Scientist: The target is a DUF2267 domain-containing protein from Chloroflexota, possibly just one domain of it: MSRVIHVDNPGKRRNQARRSIAEILRFLGRKSQIDEEARDMAAMLVFLLHEIKGTIDESAAAWEKRGYWMKVERFVRDWEWIPELAANIDDVIRHQAWDLLPELLADLSPHFDDIQIKTMTRKPSDWRGAYHKLMTEPPAAVPH

The starting nanobody, numbered sequentially along its chain, is: EVQLVESGGGLVQAGGSLRLSCVASGIIDESKGMAWYRQPPGNERDWVATITRMFTLYADSVKGRFTVSRDNAKNTLYLQMNSLEPEDTATYYCWDYSNKIWGQGTLVTVSS

Folding the sequences together gives this model.
Amino acid sequence: MSRVIHVDNPGKRRNQARRSIAEILRFLGRKSQIDEEARDMAAMLVFLLHEIKGTIDESAAAWEKRGYWMKVERFVRDWEWIPELAANIDDVIRHQAWDLLPELLADLSPHFDDIQIKTMTRKPSDWRGAYHKLMTEPPAAVPH
Amino acid sequence: EVQLVESGGGLVQAGGSLRLSCVASGIIDESKGMAWYRQPPGNERDWVATITRMFTLYADSVKGRFTVSRDNAKNTLYLQMNSLEPEDTATYYCWDYSNKIWGQGTLVTVSS
């Protein structure tokens, strides 16, 4: 293989982000309250959804340059649910409207039903501090 | 057309227990989930608990005392309320996320 030592493949990054979301959703399923860790987890979901969106944009741009317009249209359509759901979760967190979080999680989880988890590989260090980070950063997009 | 009907409310002394039921008269999307809310007299609606296929979450004020559950075969949502306190006095409503509908409510009064 003639590629560089460090390869930043958008498809691979997307799959890793999807796996992280699936594991976080399982950890949240073990909780009975929206405690500090659950708030970190919810914030991490927002960051991971934005990461997925970024990888989708990278893949679409690469295919558009090669003239694959129909592939781009189908691909973008398959992921069009992400921006609104990420923004809604972000809004819930920023406005402390935690009673609305369970519905958004229920909307999110079917998108990850295809992922089987035999062994959990994510751990508290993967989401620790995410709530603070989110609350100290401006929203990634227009306020709505 | 889906309708939600709560029942099981009533008067109970502090420390007592009640079990609320919410029967749905139509198709409920199990993946979206259902919730209990309550409205104390003269106050805003407060979230109590939500149950989905994957998540069961409680407000801090009721954790350890209340248990939400579903019987999907009966299209029924339950709220088991133990160790009731006067501040639990409220009209309790069930909510269905998929159809975005409320029940009519059932009054719970906890006397000291």
């Amino acid at each position: 293989m003639s590629r560089v030592i460090h390869v930043d493949n958008p498809g691979k990054r997307r799959n890793q982000a999807r796996r992280s979301i699936a594991e976080i959703l399982r950890f949240l399923g073990r909780k009975s309250q929206i405690d500090e860790e659950a708030r970190d987890m919810a914030a991490m979901l927002v960051f991971l959804l934005h990461e997925i969106k970024g990888t989708i944009d990278e893949s679409a741009a690469a295919w558009e340059k090669r003239g694959y317009w129909m592939k781009v249209e189908r691909f973008v359509r398959d992921w069009e649910w992400i921006p609104e759901l990420a923004a809604n979760i972000d809004d819930v967190i920023r406005h402390q409207a935690w009673d609305l979080l369970p519905e958004l999680l229920a909307d999110l989880s079917p998108h990850f039903d295809d992922i089987q988890i035999k062994t959990m590989t994510r751990k508290p260090s993967d989401w620790r501090g995410a709530y603070h980070k989110l609350m100290t950063e401006p929203p990634a997009a227009v306020p709505h | 057309e889906v309708q939600l009907v709560e029942s099981g409310g009533g008067l109970v002394q502090a420390g007592g227990s009640l079990r609320l039921s919410c029967v749905a008269s139509g198709i409920i999307d199990e993946s979206k989930g259902m919730a209990w809310y309550r409205q104390p007299p003269g106050n805003e609606r407060d979230w109590v608990a939500t149950i989905t296929r994957m998540f069961t979450l409680y407000a801090d004020s009721v954790k350890g005392r209340f248990t939400v559950s579903r019987d999907n075969a009966k299209n029924t949502l339950y709220l088991q309320m133990n160790s009731l306190e006067p501040e639990d006095t409220a009209t309790y409503y069930c909510w269905d996320y998929s159809n975005k509908i409320w029940g009519q409510g059932t009054l719970v009064t906890v006397s000291s």

Colleague: Every structure and outcome here comes from computational prediction, with no binding measured.

Scientist: What happens with arginine in place of Phe55 and aspartate in place of Thr56, in the nanobody's CDR2?

Colleague: Predicted affinity falls sharply, and no reliable binding pose emerges. Phe55 rests against the target's Leu25, Leu28, Gly29 and Leu105, whereas Thr56 only grazes the target. Charge probably suits that greasy patch poorly, though either swap could be responsible.

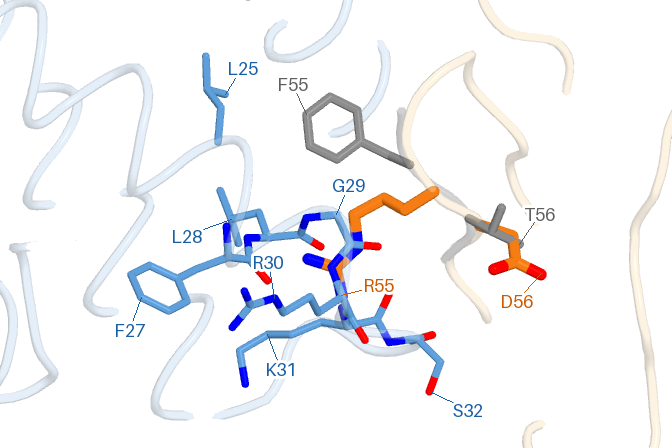
Arg55 and Asp56 overlaid on the earlier pose near target Leu25, Leu28 and Lys31, with old side chains gray, new ones orange and target residues blue. Each close-up shows one of several predicted models, with close polar atoms joined by dashes; some don't hold up in repeat predictions, and the text doesn't count them.

Scientist: And asparagine in place of Ser31, in CDR1?

Colleague: That brings a predicted gain and becomes the best design so far. Both side chains merely brush the target's Ala106, so the contacts don't explain it.

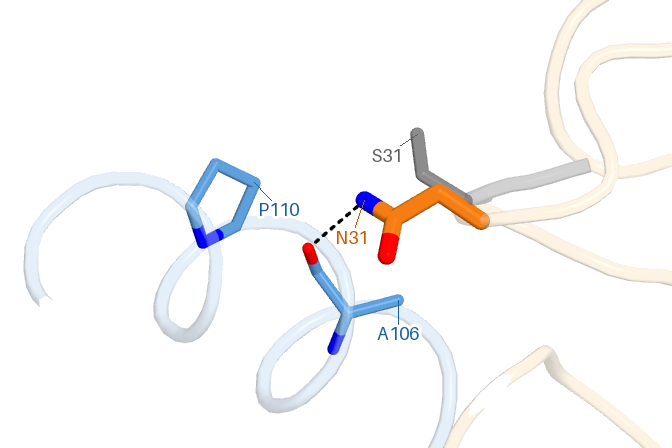
Asparagine in place of Ser31, beside target Ala106 and Pro110.

Scientist: Keeping Asn31, what about tryptophan in place of Tyr97, in CDR3?

Colleague: The predicted loss is large. Tyr97 lies against the target's Glu103, but the mutant has no dependable pose. The larger double ring may not fit there.

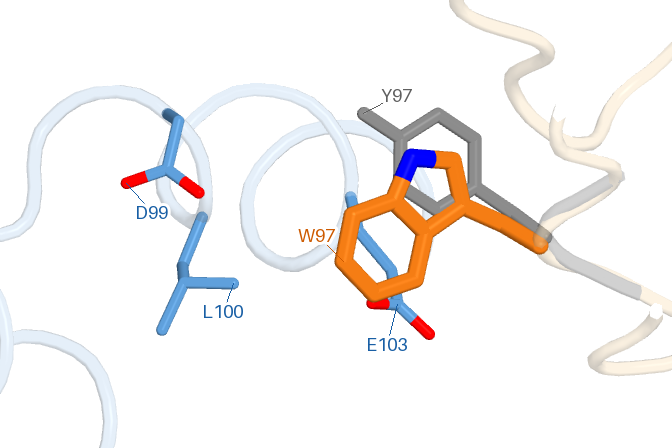
Trp97 overlaid on the earlier pose near target Asp99 and Glu103.

Scientist: Suppose we put glycine in place of Phe55, glutamine in place of Tyr58 and arginine in place of Tyr97?

Colleague: Predicted affinity falls steeply, leaving the pose uncertain. Three aromatic rings disappear together, from the target's leucine patch, Ser32 and Glu103 respectively, so their costs can't be separated.

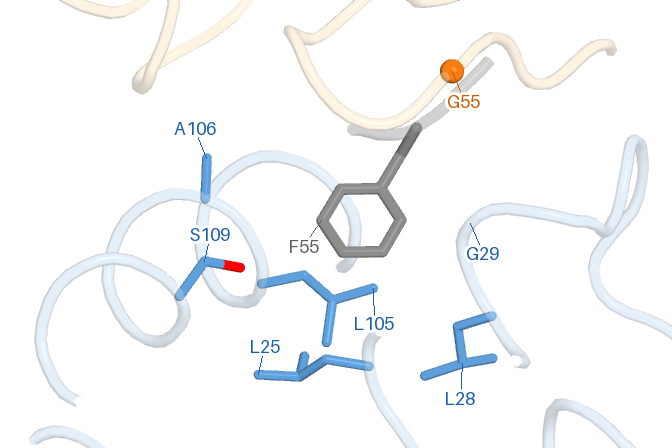
Gly55 overlaid on the earlier pose near target Leu25, Leu28 and Leu105.

Scientist: How does phenylalanine in place of Thr52, in CDR2, fare?

Colleague: It gives a large predicted loss, with no convincing pose. The small threonine nestles against Ala106 on a target helix, where a ring probably lacks room.

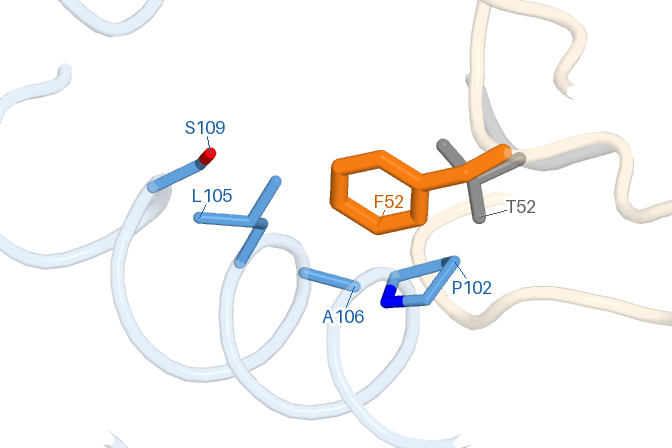
Phe52 overlaid on the earlier pose near target Pro102 and Ala106.

Scientist: What about tryptophan in place of Asn31, arginine in place of Thr50 and glutamate in place of Arg53?

Colleague: Predicted affinity drops heavily, and the mutant can't be placed reliably. In CDR2, Thr50 sits against the target's Pro102, and Arg53 forms a salt bridge with its Asp113. Crowding at the proline, repulsion from the aspartate or bulk at position 31 could each contribute.

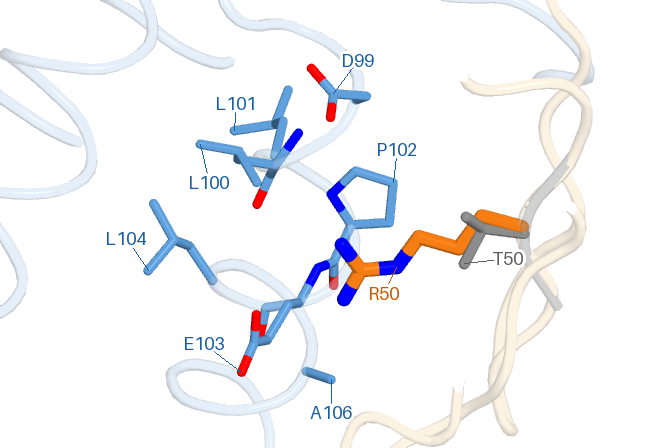
Arg50 overlaid on the earlier pose near target Pro102 and Glu103.

Scientist: And phenylalanine in place of Tyr58, proline in place of Ala59 and lysine in place of Tyr97?

Colleague: The result is a large predicted loss. The nanobody shifts, and none of the new residues holds a lasting contact. Gone are Tyr58's backbone-to-backbone hydrogen bond with target Ser32, Tyr97's contact with target Glu103, and Leu57's with target Gln33. Proline might distort the neighboring backbone, but its effect isn't isolated.

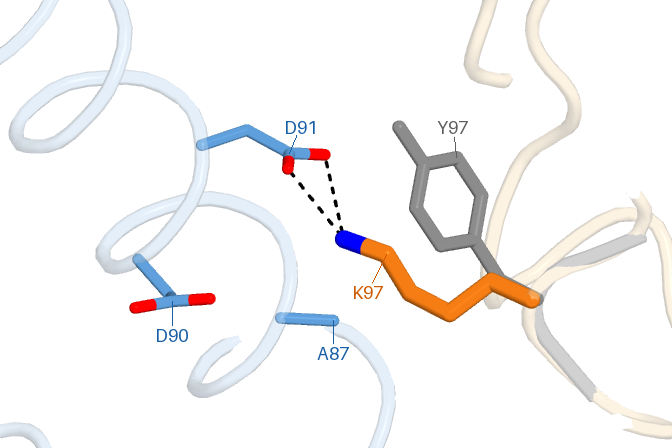
Lys97 near target Ala87, Asp90 and Asp91, with the old binder overlaid on the new pose.

Scientist: What comes of isoleucine in place of Leu57, asparagine in place of Tyr58 and phenylalanine in place of Tyr97?

Colleague: Predicted affinity falls. Ile57 still touches the target's Ser32, Gln33, Ile34 and Pro102, and Phe97 still meets its Glu103. Asn58 keeps the backbone bond to target Ser32 but trades packing there for a backbone hydrogen bond to Gln33. The nanobody's Thr52 and Ala59 even gain contacts, so the contacts offer no clear explanation.

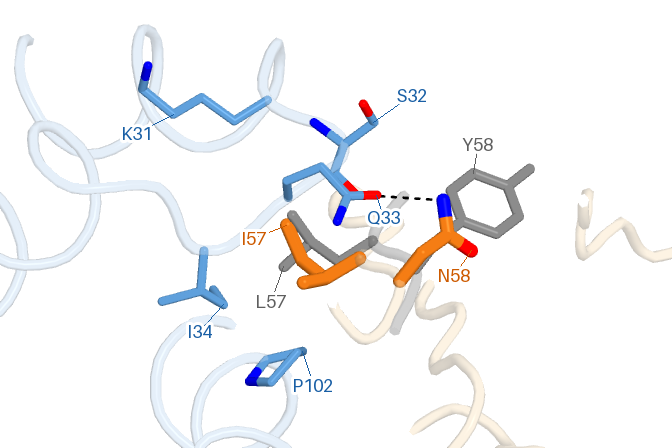
Ile57 and Asn58 beside target Ser32, Gln33, Ile34 and Pro102.

Scientist: Now aspartate in place of Asn31, tyrosine in place of Lys32 and serine in place of Met54?

Colleague: There's a steep predicted loss and no trustworthy pose. The nanobody's Lys32 forms a salt bridge with target Asp107, while Asn31 and Met54 make only glancing contact. Removing that positive charge and adding a negative one next door plausibly hurts.

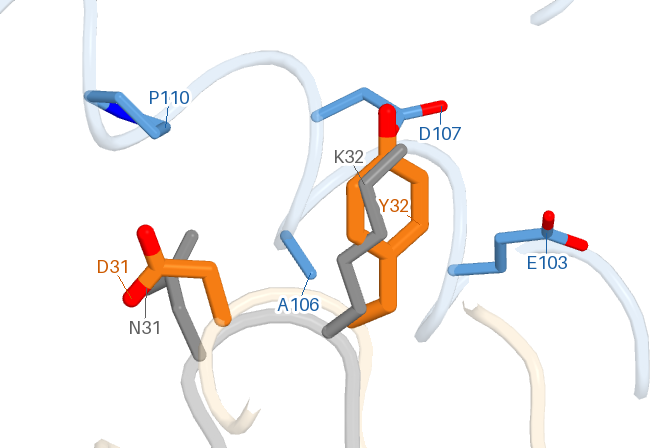
Tyr32 and Asp31 overlaid on the earlier pose near target Ala106 and Asp107.

Scientist: What about tryptophan in place of Thr52, tyrosine in place of Phe55 and leucine in place of Tyr58?

Colleague: Predicted affinity falls a long way, and the pose is unresolved. Bulk facing target Ala106 may be enough, judging by phenylalanine at 52. The mutant also brings a hydroxyl to the leucine patch and removes the ring beside target Ser32.

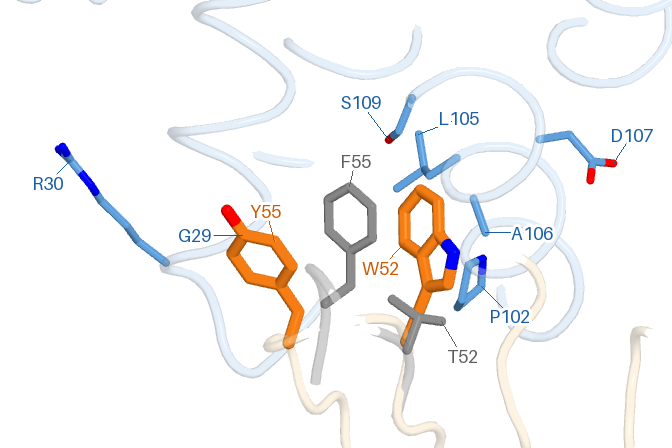
Tyr55 and Trp52 overlaid on the earlier pose near target Gly29, Leu105 and Ala106.

Scientist: And aspartate in place of Thr56, phenylalanine in place of Leu57 and aspartate in place of Tyr97?

Colleague: A large predicted loss follows, without a credible pose. Asp97 puts negative charge where tyrosine meets target Glu103, so repulsion is a possibility. The two swaps facing the target's loop around Ser32 can't be judged separately here.

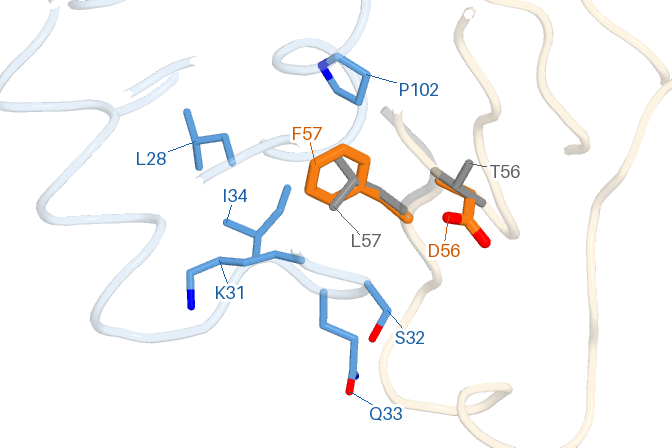
Phe57 and Asp56 overlaid on the earlier pose near target Lys31 through Ile34.

Scientist: How about arginine in place of Thr50 and lysine in place of Leu57?

Colleague: Predicted affinity plunges, and no dependable pose is found. Both original residues touch the target's Pro102, and Leu57 also meets its Ile34. Long, charged side chains probably sit badly against those nonpolar surfaces.

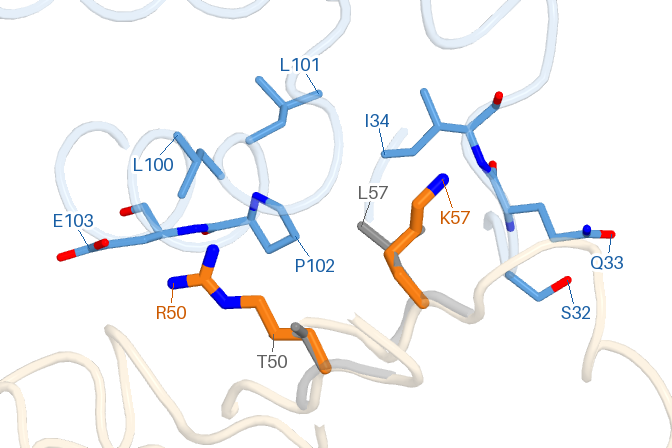
Lys57 and Arg50 overlaid on the earlier pose near target Ile34 and Pro102.

Scientist: What happens with phenylalanine in place of Leu57, tryptophan in place of Tyr58 and tyrosine in place of Lys100?

Colleague: Predicted affinity rises, making this the best design so far. Phe57 keeps leucine's contacts and also reaches target Lys31, while Phe55 gains target Ala106. Trp58 preserves the hold on target Ser32, and Tyr100 in CDR3, like the lysine, only skims target Glu103. This mutant alone can't show which swap helps.

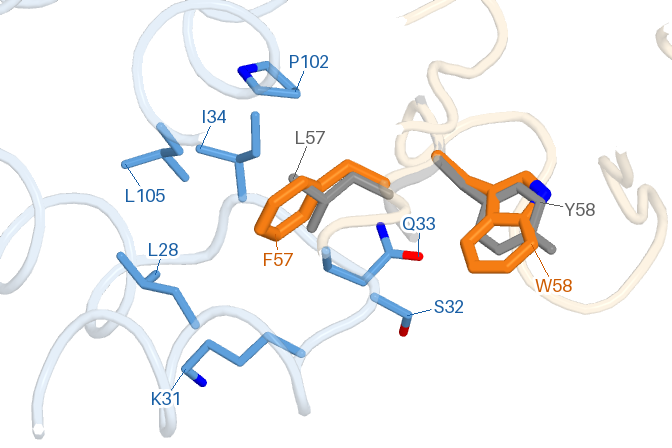
Phe57 and Trp58 beside target Leu28, Lys31, Ser32 and Pro102.

Scientist: From there, what about tyrosine in place of Trp58 and lysine in place of Tyr100?

Colleague: It's a further predicted gain, and now the best design so far. Contacts at both positions are unchanged and don't account for it. But these reversions leave Phe57 as the only difference from the Asn31 mutant, so that swap earns credit. Its broad ring probably fills the space between the target's loop and helix better.

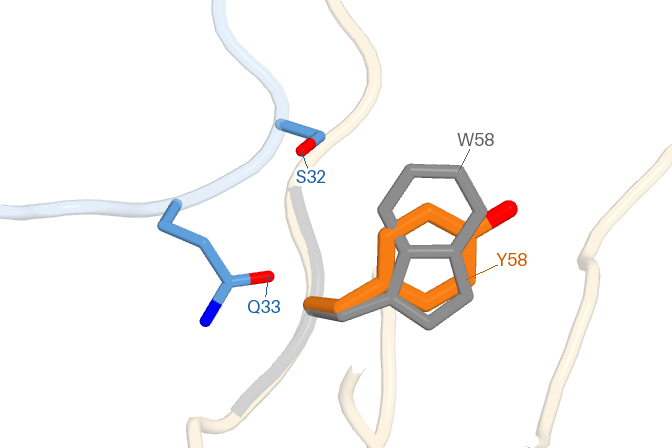
Tyrosine in place of Trp58, beside target Ser32 and Gln33.

Scientist: With Asn31 and Phe57 carried forward, what of tyrosine in place of Asn31 and glutamine in place of Thr56?

Colleague: Predicted affinity falls sharply. In the best design so far, Asn31 hydrogen-bonds to the backbone of target Ala106, and Thr56 lightly touches the target's loop. Neither replacement keeps a stable contact, and the nanobody's Tyr37, Trp47 and Phe55 lose packing too. Either larger side chain might unsettle the fit.

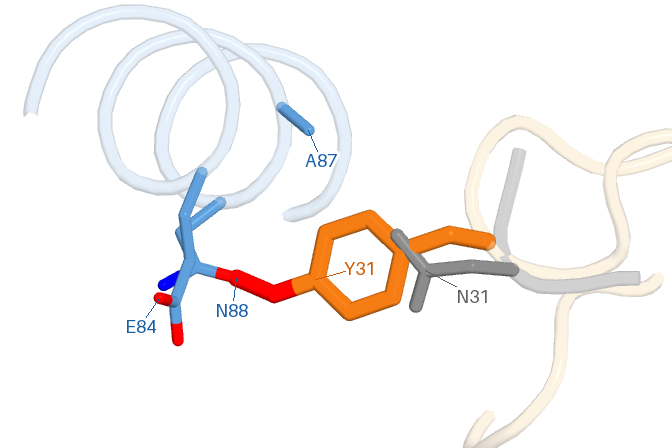
Tyr31 near target Glu84, Ala87 and Asn88, with the old binder overlaid on the new pose.

Scientist: And isoleucine in place of Phe55?

Colleague: That is a large predicted loss, with no reliable pose. Phe55 spans the target's three leucines, Gly29, Ala106 and Ser109. Isoleucine is hydrophobic too, which suggests that the flat ring's shape and reach matter.

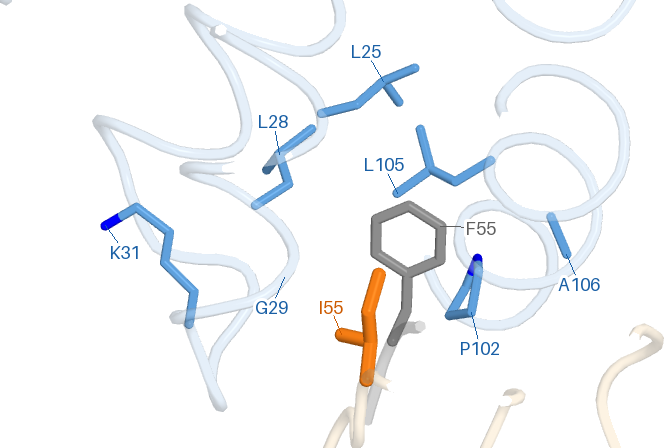
Ile55 overlaid on the earlier pose near target Leu25, Leu28 and Leu105.

Scientist: What about arginine in place of Lys100?

Colleague: Predicted affinity is essentially unchanged, so lysine stays. It only grazes target Glu103, and arginine makes no persistent contact, suggesting little depends on this position.

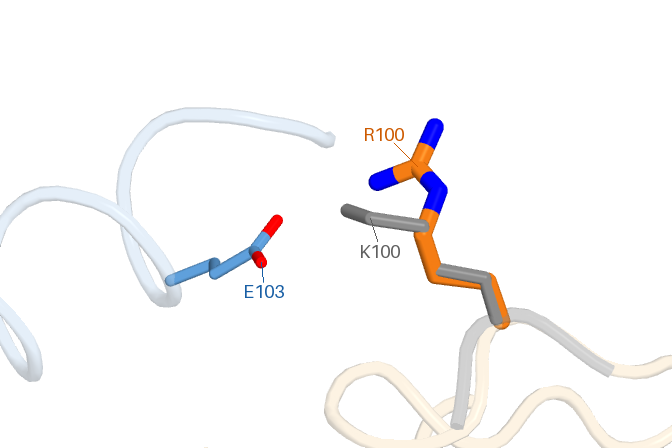
Arginine in place of Lys100, near target Glu103.

Scientist: Which design is best overall?

Colleague: The one with asparagine in place of Ser31 and phenylalanine in place of Leu57. It shows a large predicted gain over the start, with a confidently modelled interface: EVQLVESGGGLVQAGGSLRLSCVASGIIDENKGMAWYRQPPGNERDWVATITRMFTFYADSVKGRFTVSRDNAKNTLYLQMNSLEPEDTATYYCWDYSNKIWGQGTLVTVSS

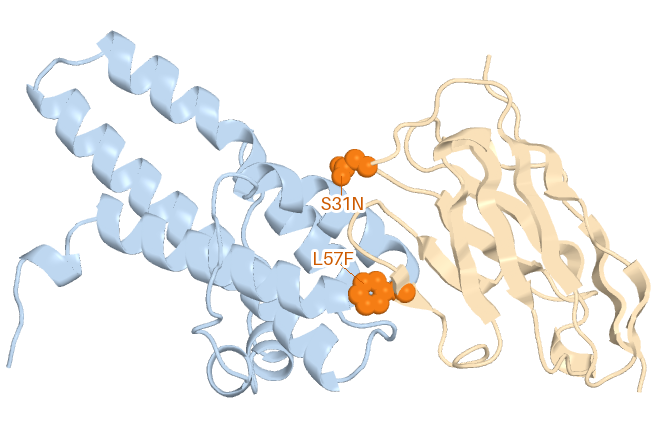
The whole final complex, with the target pale blue, the nanobody pale orange and the changed side chains as orange spheres.

Scientist: So what does this target want from a binder?

Colleague: The predictions favor two phenylalanines in CDR2: Phe55 on the target's leucine patch, and Phe57 between its Lys31-to-Ile34 loop and Leu28, Pro102 and Leu105. They favor small threonines at 50 and 52 against the target's helix, and Tyr58 pairing backbones with target Ser32.

Around that core, the nanobody's Asn31 bonds to the backbone of target Ala106, Lys32 pairs with target Asp107, and Tyr97 lies on target Glu103 while bonding to Asp99's backbone. In the framework, Tyr37 and Trp47 meet target Asp99, and Asp60 and Lys63 meet target Gln33, though no mutant tests those four.

The predictions argue against a bulky ring at 52, tryptophan at 97 and giving up the ring at 55. Less certainly, since those swaps come in groups, they discourage charge at 50, 55, 57 or 97 and removing Lys32.